# Tuning a nanobody against a rotifer DUF4773 protein

The target is a DUF4773 domain-containing protein from the bdelloid rotifers, and the binder is a 119-residue nanobody.

Target sequence: MFYSLFFLITLSIATDLSYGMKPNWPGSYNVTPLCNQEMCCCLSGEVQVKEVAYFFMTISGKLAGQCNGLSTFFLPAMKPSTYSTKLPIVGVINLSEDSSTVTVESPIGTQCNGRAIRQ

Starting nanobody: QVQLQESGGGLVQAGGSLRLSCAASGFTVSTYVMGWYRQAPGKEREFVAAILTDGSTKYADSVKGRFTISRDNAKNTVYLQMNSLKPEDTAVYYCAALTFTPSDALEYWGQGTQVTVSS

The predicted pose of the binder on its target:
Amino acid sequence: MFYSLFFLITLSIATDLSYGMKPNWPGSYNVTPLCNQEMCCCLSGEVQVKEVAYFFMTISGKLAGQCNGLSTFFLPAMKPSTYSTKLPIVGVINLSEDSSTVTVESPIGTQCNGRAIRQ
Amino acid sequence: QVQLQESGGGLVQAGGSLRLSCAASGFTVSTYVMGWYRQAPGKEREFVAAILTDGSTKYADSVKGRFTISRDNAKNTVYLQMNSLKPEDTAVYYCAALTFTPSDALEYWGQGTQVTVSS
């Protein structure tokens, strides 16, 4: 009984090529309140992360606040194999262990940090 | 009209070498991210190598040190030099071209060329 259940659990994990957790960056995310729009350029509304040609992704969405007149963004990037990546100008982007939450650590300061939650 | 035509596939013994070619028309290869992908029977298509617009290269771990992607701008052609070939390298190899507009990613694929590595 225990061996059979353990085998089924390990078999399910083994059919996924990675036995450890893998980041799942692609998806749709809803921006949550964190970033101070009076001081910062902030993510707003929805953020879309789309996989492109298996190795790349695009990040797109809306902006609000001090964005020099910009209201949307579109950013191609390599799809990270890790839960953290640094993007120029934007800062450090982190994905939670369950891939449900993206956070942005702004190079400007914590008042400009961002957060979005997978739909 | 973007078109990609792969050539150079064939049968080779393990330890051997092949060079694949991807002739492009309708765009300049140096302005696109050019890549090689492969698909073995019953498996998902997987990334092999890419050459970015700035000339930097990326490789899958499974081919690093054995395969080399290169670009000849005068011939508008991208190459994949495959050395120390293994039976596990047997697949249909596809050339891909990737470009980014301000709001979208466009991807184009060739028809593929078969590589068979016999033991």

The site is largely hydrophobic, comprising target strand residues V52, F55, F56, T58, F74, P76 and M78, and loop residues A53 and Y54. The nanobody meets it with its framework and its three binding loops, CDR1 to CDR3. Numbering runs sequentially along each chain and follows no antibody scheme.

Every structure and outcome here is a computed best guess, with nothing measured. Each round makes substitutions in the best nanobody so far, the template, and is judged against it.

## Round 1: S103R

Problem: S103 in CDR3 only grazes target F74. Should we expect S103R to leave binding intact, or change it?

Solution: Change it, for the worse, in the prediction. Arginine makes the same glancing contact, so its length and charge may bring a cost with no return. The template keeps serine.

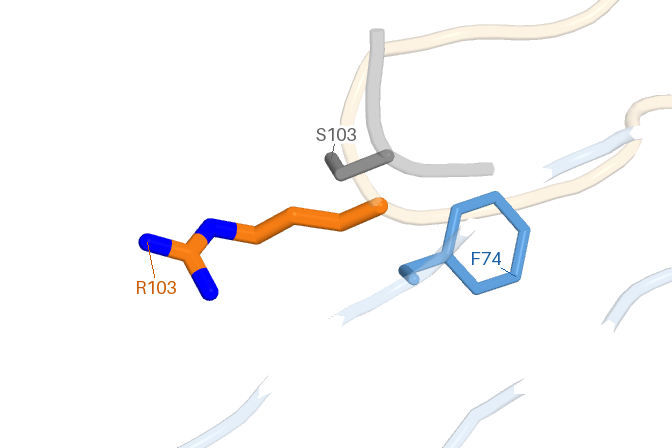
S103R near target F74, with the old binder laid onto the new pose (old side chain gray, new one orange, target residues blue). In every panel, a dashed line is a polar contact in that particular model; the text follows the consensus of the predictions, so the two can differ.

## Round 2: F100L, T101V, S103L, D104G

Problem: In CDR3, F100 rests against target T58, F74 and P76, while T101, S103 and D104 skim F74. Does this variant gain or lose affinity?

Solution: It loses much of its predicted affinity and is dropped. No reliable binding pose emerges. Losing the aromatic ring could matter, but the four substitutions cannot be separated.

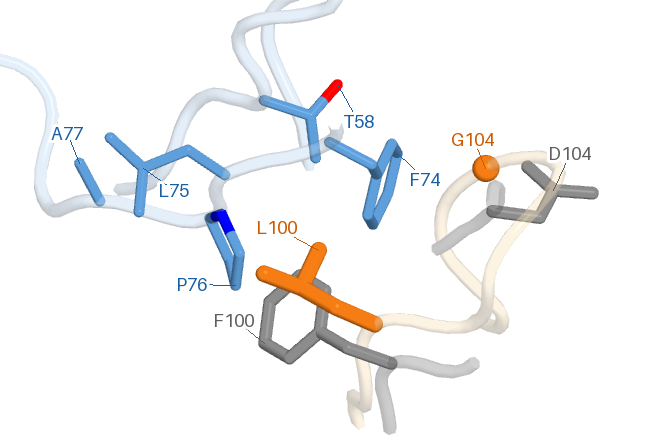
F100L and D104G laid onto the template's pose, with target T58, F74, L75, P76 and A77.

## Round 3: T99L, F100A, D104G, E107Q

Problem: In CDR3, T99 has no steady partner, F100 lies on target T58, F74 and P76, D104 brushes F74, and E107 brushes V52 and A53. How do these substitutions affect binding strength?

Solution: Predicted strength falls sharply, and the template stands. The variant cannot be placed with confidence. Alanine would leave most of the ring's space empty, though any of the substitutions may contribute.

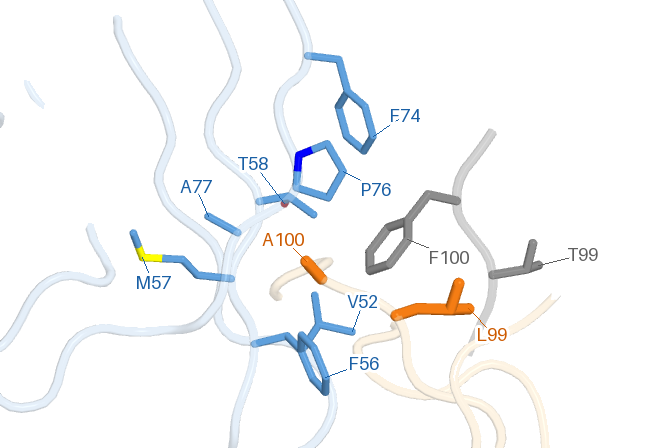
F100A and T99L laid onto the template's pose, with target V52, F56, T58, F74 and P76.

## Round 4: L98I, F100V, T101A, E107D

Problem: CDR3's L98 contacts target V52 and F56, and F100 contacts T58, F74 and P76. T101 grazes F74, and E107 grazes V52 and A53. Should we expect binding to stay intact?

Solution: No, it is predicted to be far worse, with no dependable pose, and the variant is discarded. Three side chains shrink, possibly loosening the loop's fit.

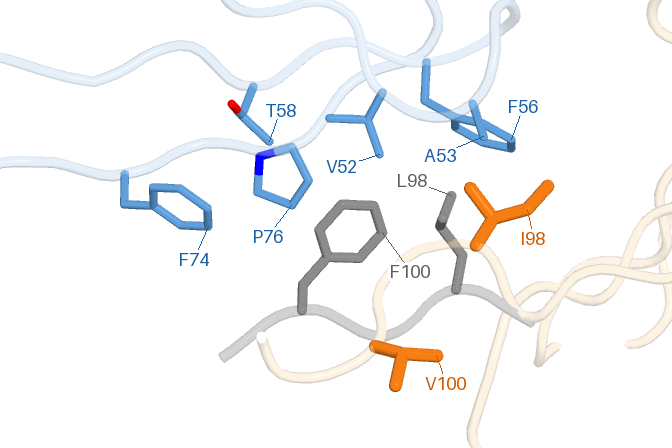
L98I and F100V laid onto the template's pose, with target V52, A53, F56, T58, F74 and P76.

## Round 5: F100A, T101D, S103Y, D104Y

Problem: F100 gives up the ring that meets target T58, F74 and P76, while three CDR3 neighbors that skim F74 become an aspartate and two tyrosines. Is affinity gained or lost?

Solution: Predicted affinity drops steeply, so the template stays. The pose is uncertain, suggesting that nearby aromatics cannot stand in for F100, at least in this combination.

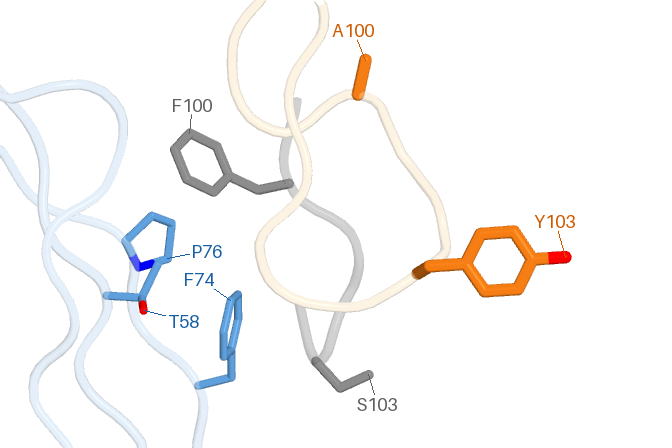
F100A and S103Y laid onto the template's pose, with target T58, F74 and P76.

## Round 6: P102T

Problem: P102 in CDR3 lightly touches target F74. What does P102T do to binding strength?

Solution: Modelled strength is essentially unaffected, and the template keeps proline. Threonine touches F74 just as lightly, so the loop apparently does not need proline's rigidity here.

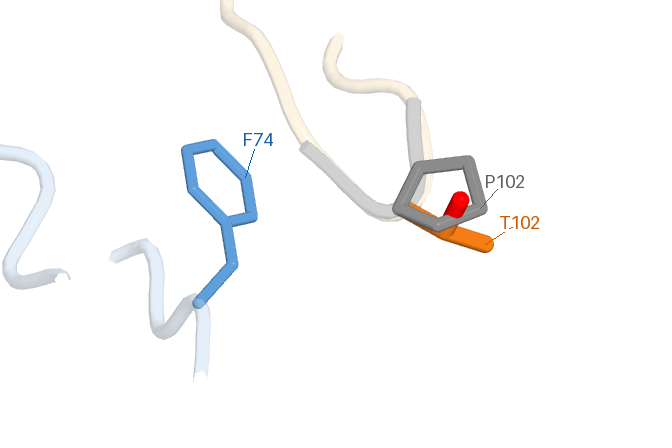
P102T beside target F74.

## Round 7: D104W

Problem: D104 in CDR3 makes marginal contact with target F74. Should we expect D104W to preserve binding, or change it?

Solution: Change it, much for the worse, according to the prediction, and aspartate stays. No convincing pose remains. Tryptophan might seem a natural partner for phenylalanine, but its broad, rigid rings may disturb the loop.

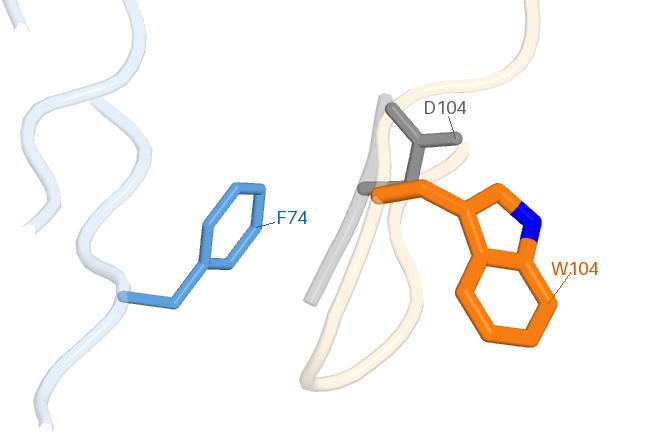
D104W laid onto the template's pose, near target F74.

## Round 8: A50V

Problem: A50 in CDR2 has no consistent contact with the target. Does A50V gain or lose affinity?

Solution: It gains predicted affinity and becomes the template. Valine reaches target F55 and F56, and its two extra methyl groups probably fill a hydrophobic gap beside those rings.

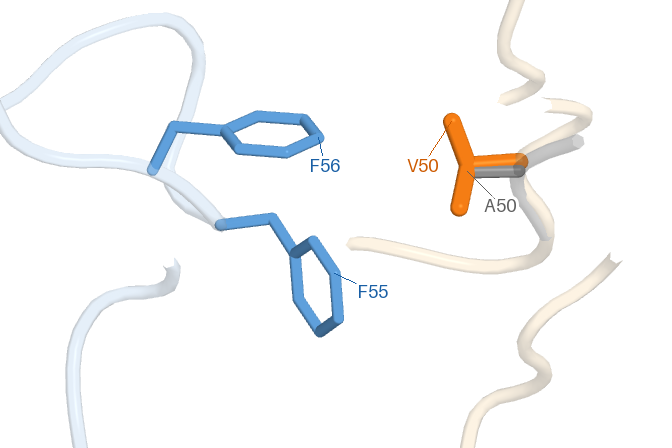
A50V with target F55 and F56.

## Round 9: V33I, P102T, S103N, D104R

Problem: V33 in CDR1 sits against target F56, while P102, S103 and D104 in CDR3 brush F74. What is the impact of these substitutions on binding strength?

Solution: Computed strength increases, and all four enter the template. The contact partners stay the same, so they do not explain the gain. Isoleucine may fit F56 more snugly, but its effect is not isolated.

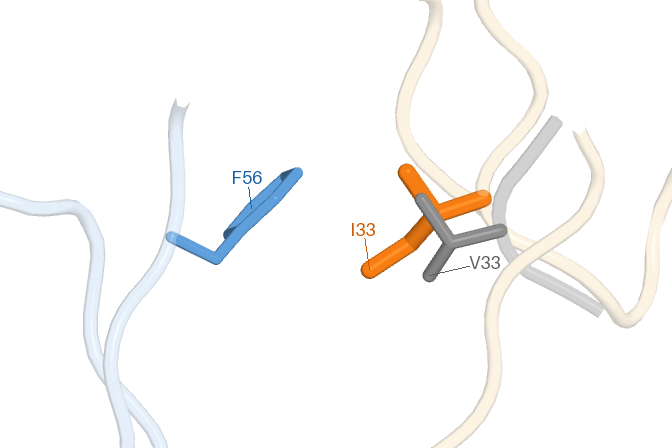
V33I against target F56.

## Round 10: T101S, N103L, R104S, A105Y

Problem: In CDR3, A105 nestles against target V52, while T101, N103 and R104 graze F74. Should we expect these substitutions to leave binding intact?

Solution: No, predicted binding is far worse, and the template holds. The pose becomes unreliable. Tyrosine may be too large for alanine's spot, although the other substitutions could share the blame.

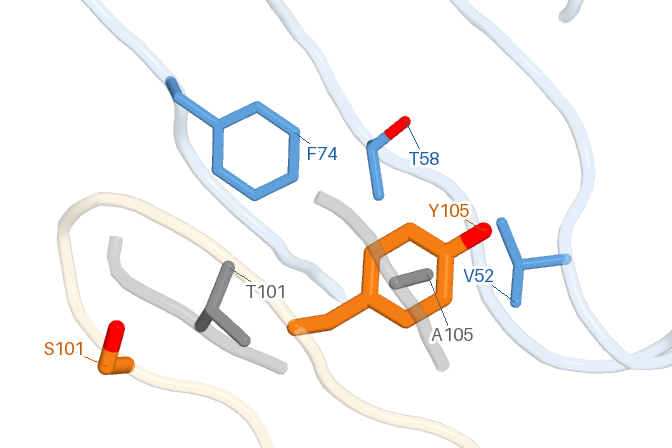
A105Y and T101S with target V52, T58 and F74.

## Round 11: F100L

Problem: In the current template, CDR3's F100 presses on target F56, T58 and P76. Does F100L alone gain or lose affinity?

Solution: It loses a great deal of predicted affinity, with no trustworthy pose, so phenylalanine stays. Leucine is also hydrophobic, which suggests that this patch needs the reach and flat face of the ring.

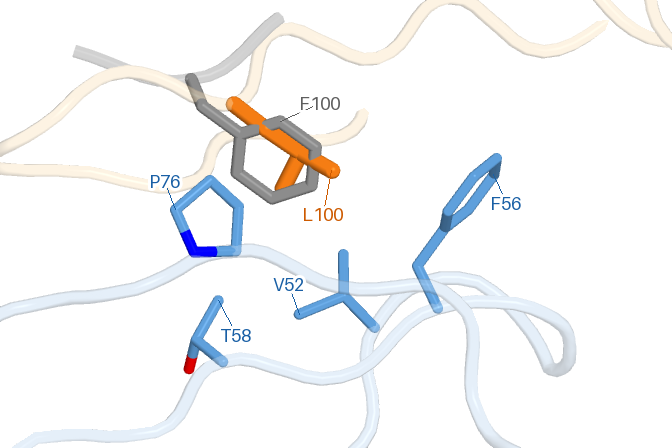
F100L with target V52, F56, T58 and P76.

## Round 12: T101S

Problem: T101 in CDR3 has only a faint contact with target F74. How does T101S affect binding strength?

Solution: Predicted strength decreases, and threonine is retained. Serine keeps the faint contact, leaving the loss unexplained at the interface. Threonine's branched side chain may help shape the loop.

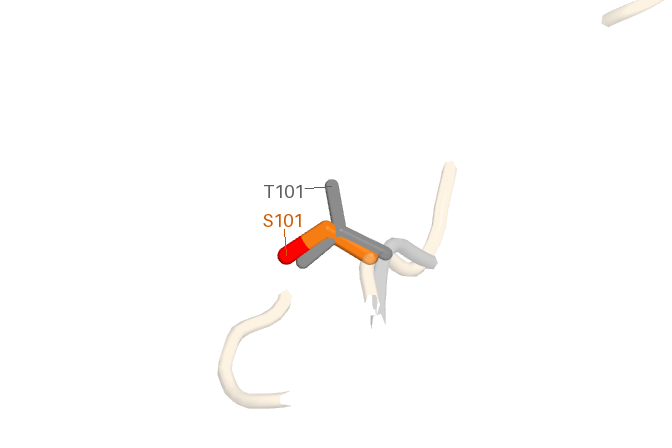
T101S, with no target residue close enough to draw.

## Round 13: L98T, F100M, T101S, N103R

Problem: In CDR3, L98 meets target V52 and F56, F100 meets F56, T58 and P76, and T101 and N103 skim F74. Should we expect binding to hold or change?

Solution: It is predicted to change greatly for the worse, and the variant is set aside. No clear pose is found. T101S is already unfavorable alone, and altering two hydrophobic contacts plausibly adds to the damage.

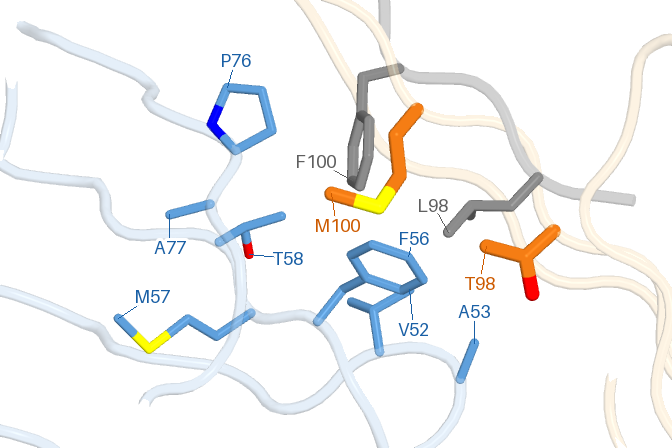
F100M and L98T with target residues including V52, A53, F56, T58 and P76.

## Round 14: R104W

Problem: R104 in CDR3 just reaches target F74. Does R104W gain or lose affinity?

Solution: Modelled affinity falls heavily, and arginine stays. As in round 7, tryptophan leaves the pose in doubt. Both aspartate and arginine are accommodated, so polarity or shape probably matters more than the sign of the charge.

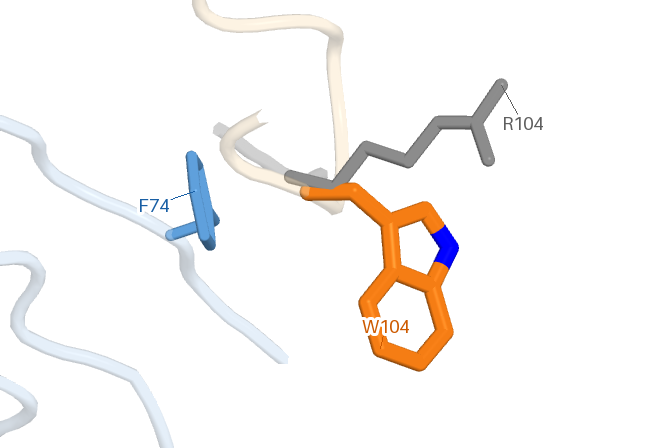
R104W near target F74.

## Round 15: N103S

Problem: N103 in CDR3 grazes target F74. What does restoring the original serine do to binding strength?

Solution: Predicted strength is about the same, and the template keeps asparagine. Serine grazes F74 too, and these small polar residues appear interchangeable.

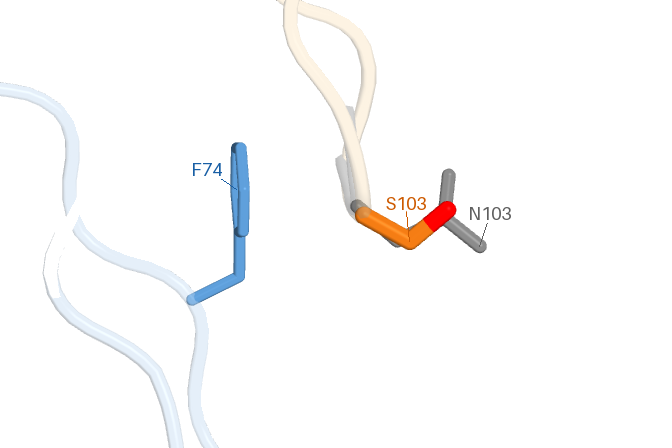
N103S near target F74.

## Round 16: L98I

Problem: L98 in CDR3 lies against target V52 and F56. Should we expect L98I to leave binding intact, or change it?

Solution: Change it, for the better, in the prediction, making this the new template. Isoleucine contacts target A53 instead, so branching nearer the backbone may suit this corner. The same substitution appears in round 4, where its companions probably mask any benefit.

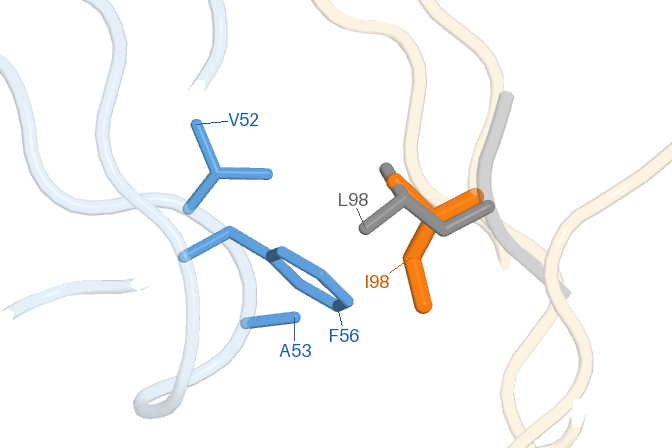
L98I with target V52, A53 and F56.

## Round 17: N103L

Problem: CDR3's N103 still makes only slight contact with target F74. Does N103L gain or lose affinity?

Solution: It loses predicted affinity and is not kept. Leucine also merely brushes F74. Together with rounds 1 and 15, this suggests a preference for small polar side chains here.

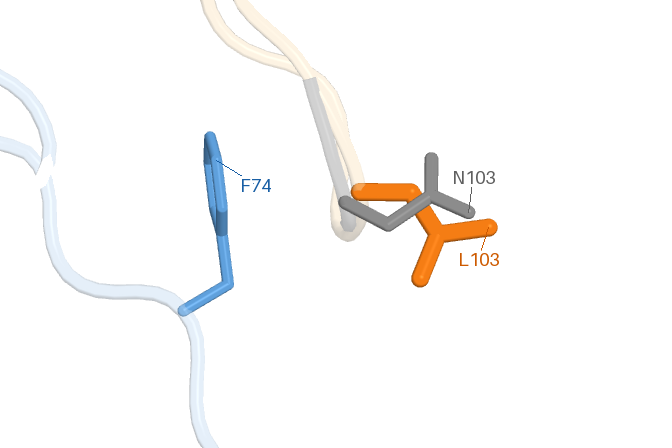
N103L near target F74.

## Round 18: K58M, T102L, A105V, E107F

Problem: K58 in CDR2 lies along target F55 and M78. In CDR3, A105 contacts target V52, T102 skims F74, and E107 skims V52 and A53. How does making all four more hydrophobic affect binding strength?

Solution: Computed strength decreases sharply, and the template is unchanged. Without a credible pose, no single cause can be assigned, but added hydrophobicity is evidently not enough.

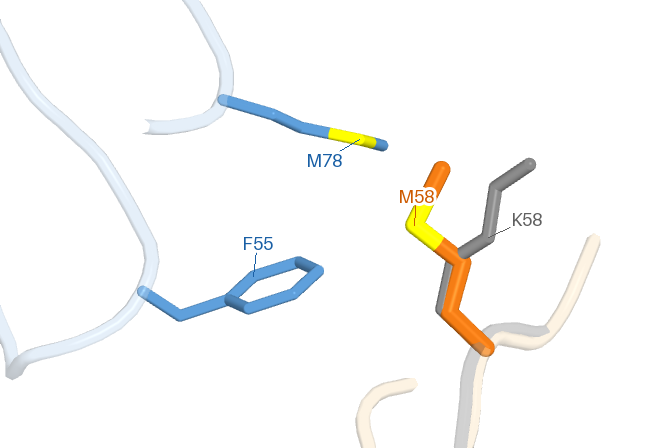
K58M laid onto the template's pose, with target F55 and M78.

## The resulting nanobody

The best design comes from round 16 and carries V33I, A50V, L98I, P102T, S103N and D104R. It is predicted to bind far better than the start, with a confidently modelled interface.

Final sequence: QVQLQESGGGLVQAGGSLRLSCAASGFTVSTYIMGWYRQAPGKEREFVAVILTDGSTKYADSVKGRFTISRDNAKNTVYLQMNSLKPEDTAVYYCAAITFTTNRALEYWGQGTQVTVSS

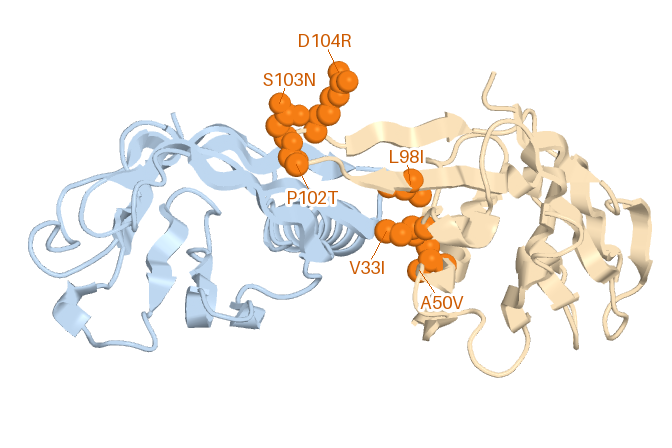
The final complex, with the target pale blue, the binder pale orange and side chains that differ from the start as orange spheres.

## What this target wants

The predictions favor closely fitted hydrophobic contacts around target F55 and F56. Binder I33 and L52 meet F56, binder F47 meets F55, and binder K58 spans F55 and M78. At binder position 50, valine reaches both rings and is preferred to alanine.

Framework residues Y37, R45 and W109 cover target Y54. Y37 and W109 also contact target A53, whose backbone forms a hydrogen bond with Y37. These contacts persist from start to finish, though no round tests them.

In CDR3, the predictions favor isoleucine at 98, against target A53, and phenylalanine at 100, against target V52, F56, T58 and P76. They also favor threonine at 101 and a small polar residue at 103, while accepting proline or threonine at 102 and aspartate or arginine at 104. Alanine is the cautious choice at 105, where larger residues are tried only in combinations.

The changes to avoid, on these predictions, are removing the ring at 100, trimming 101 to serine, placing leucine or arginine at 103, and putting tryptophan at 104.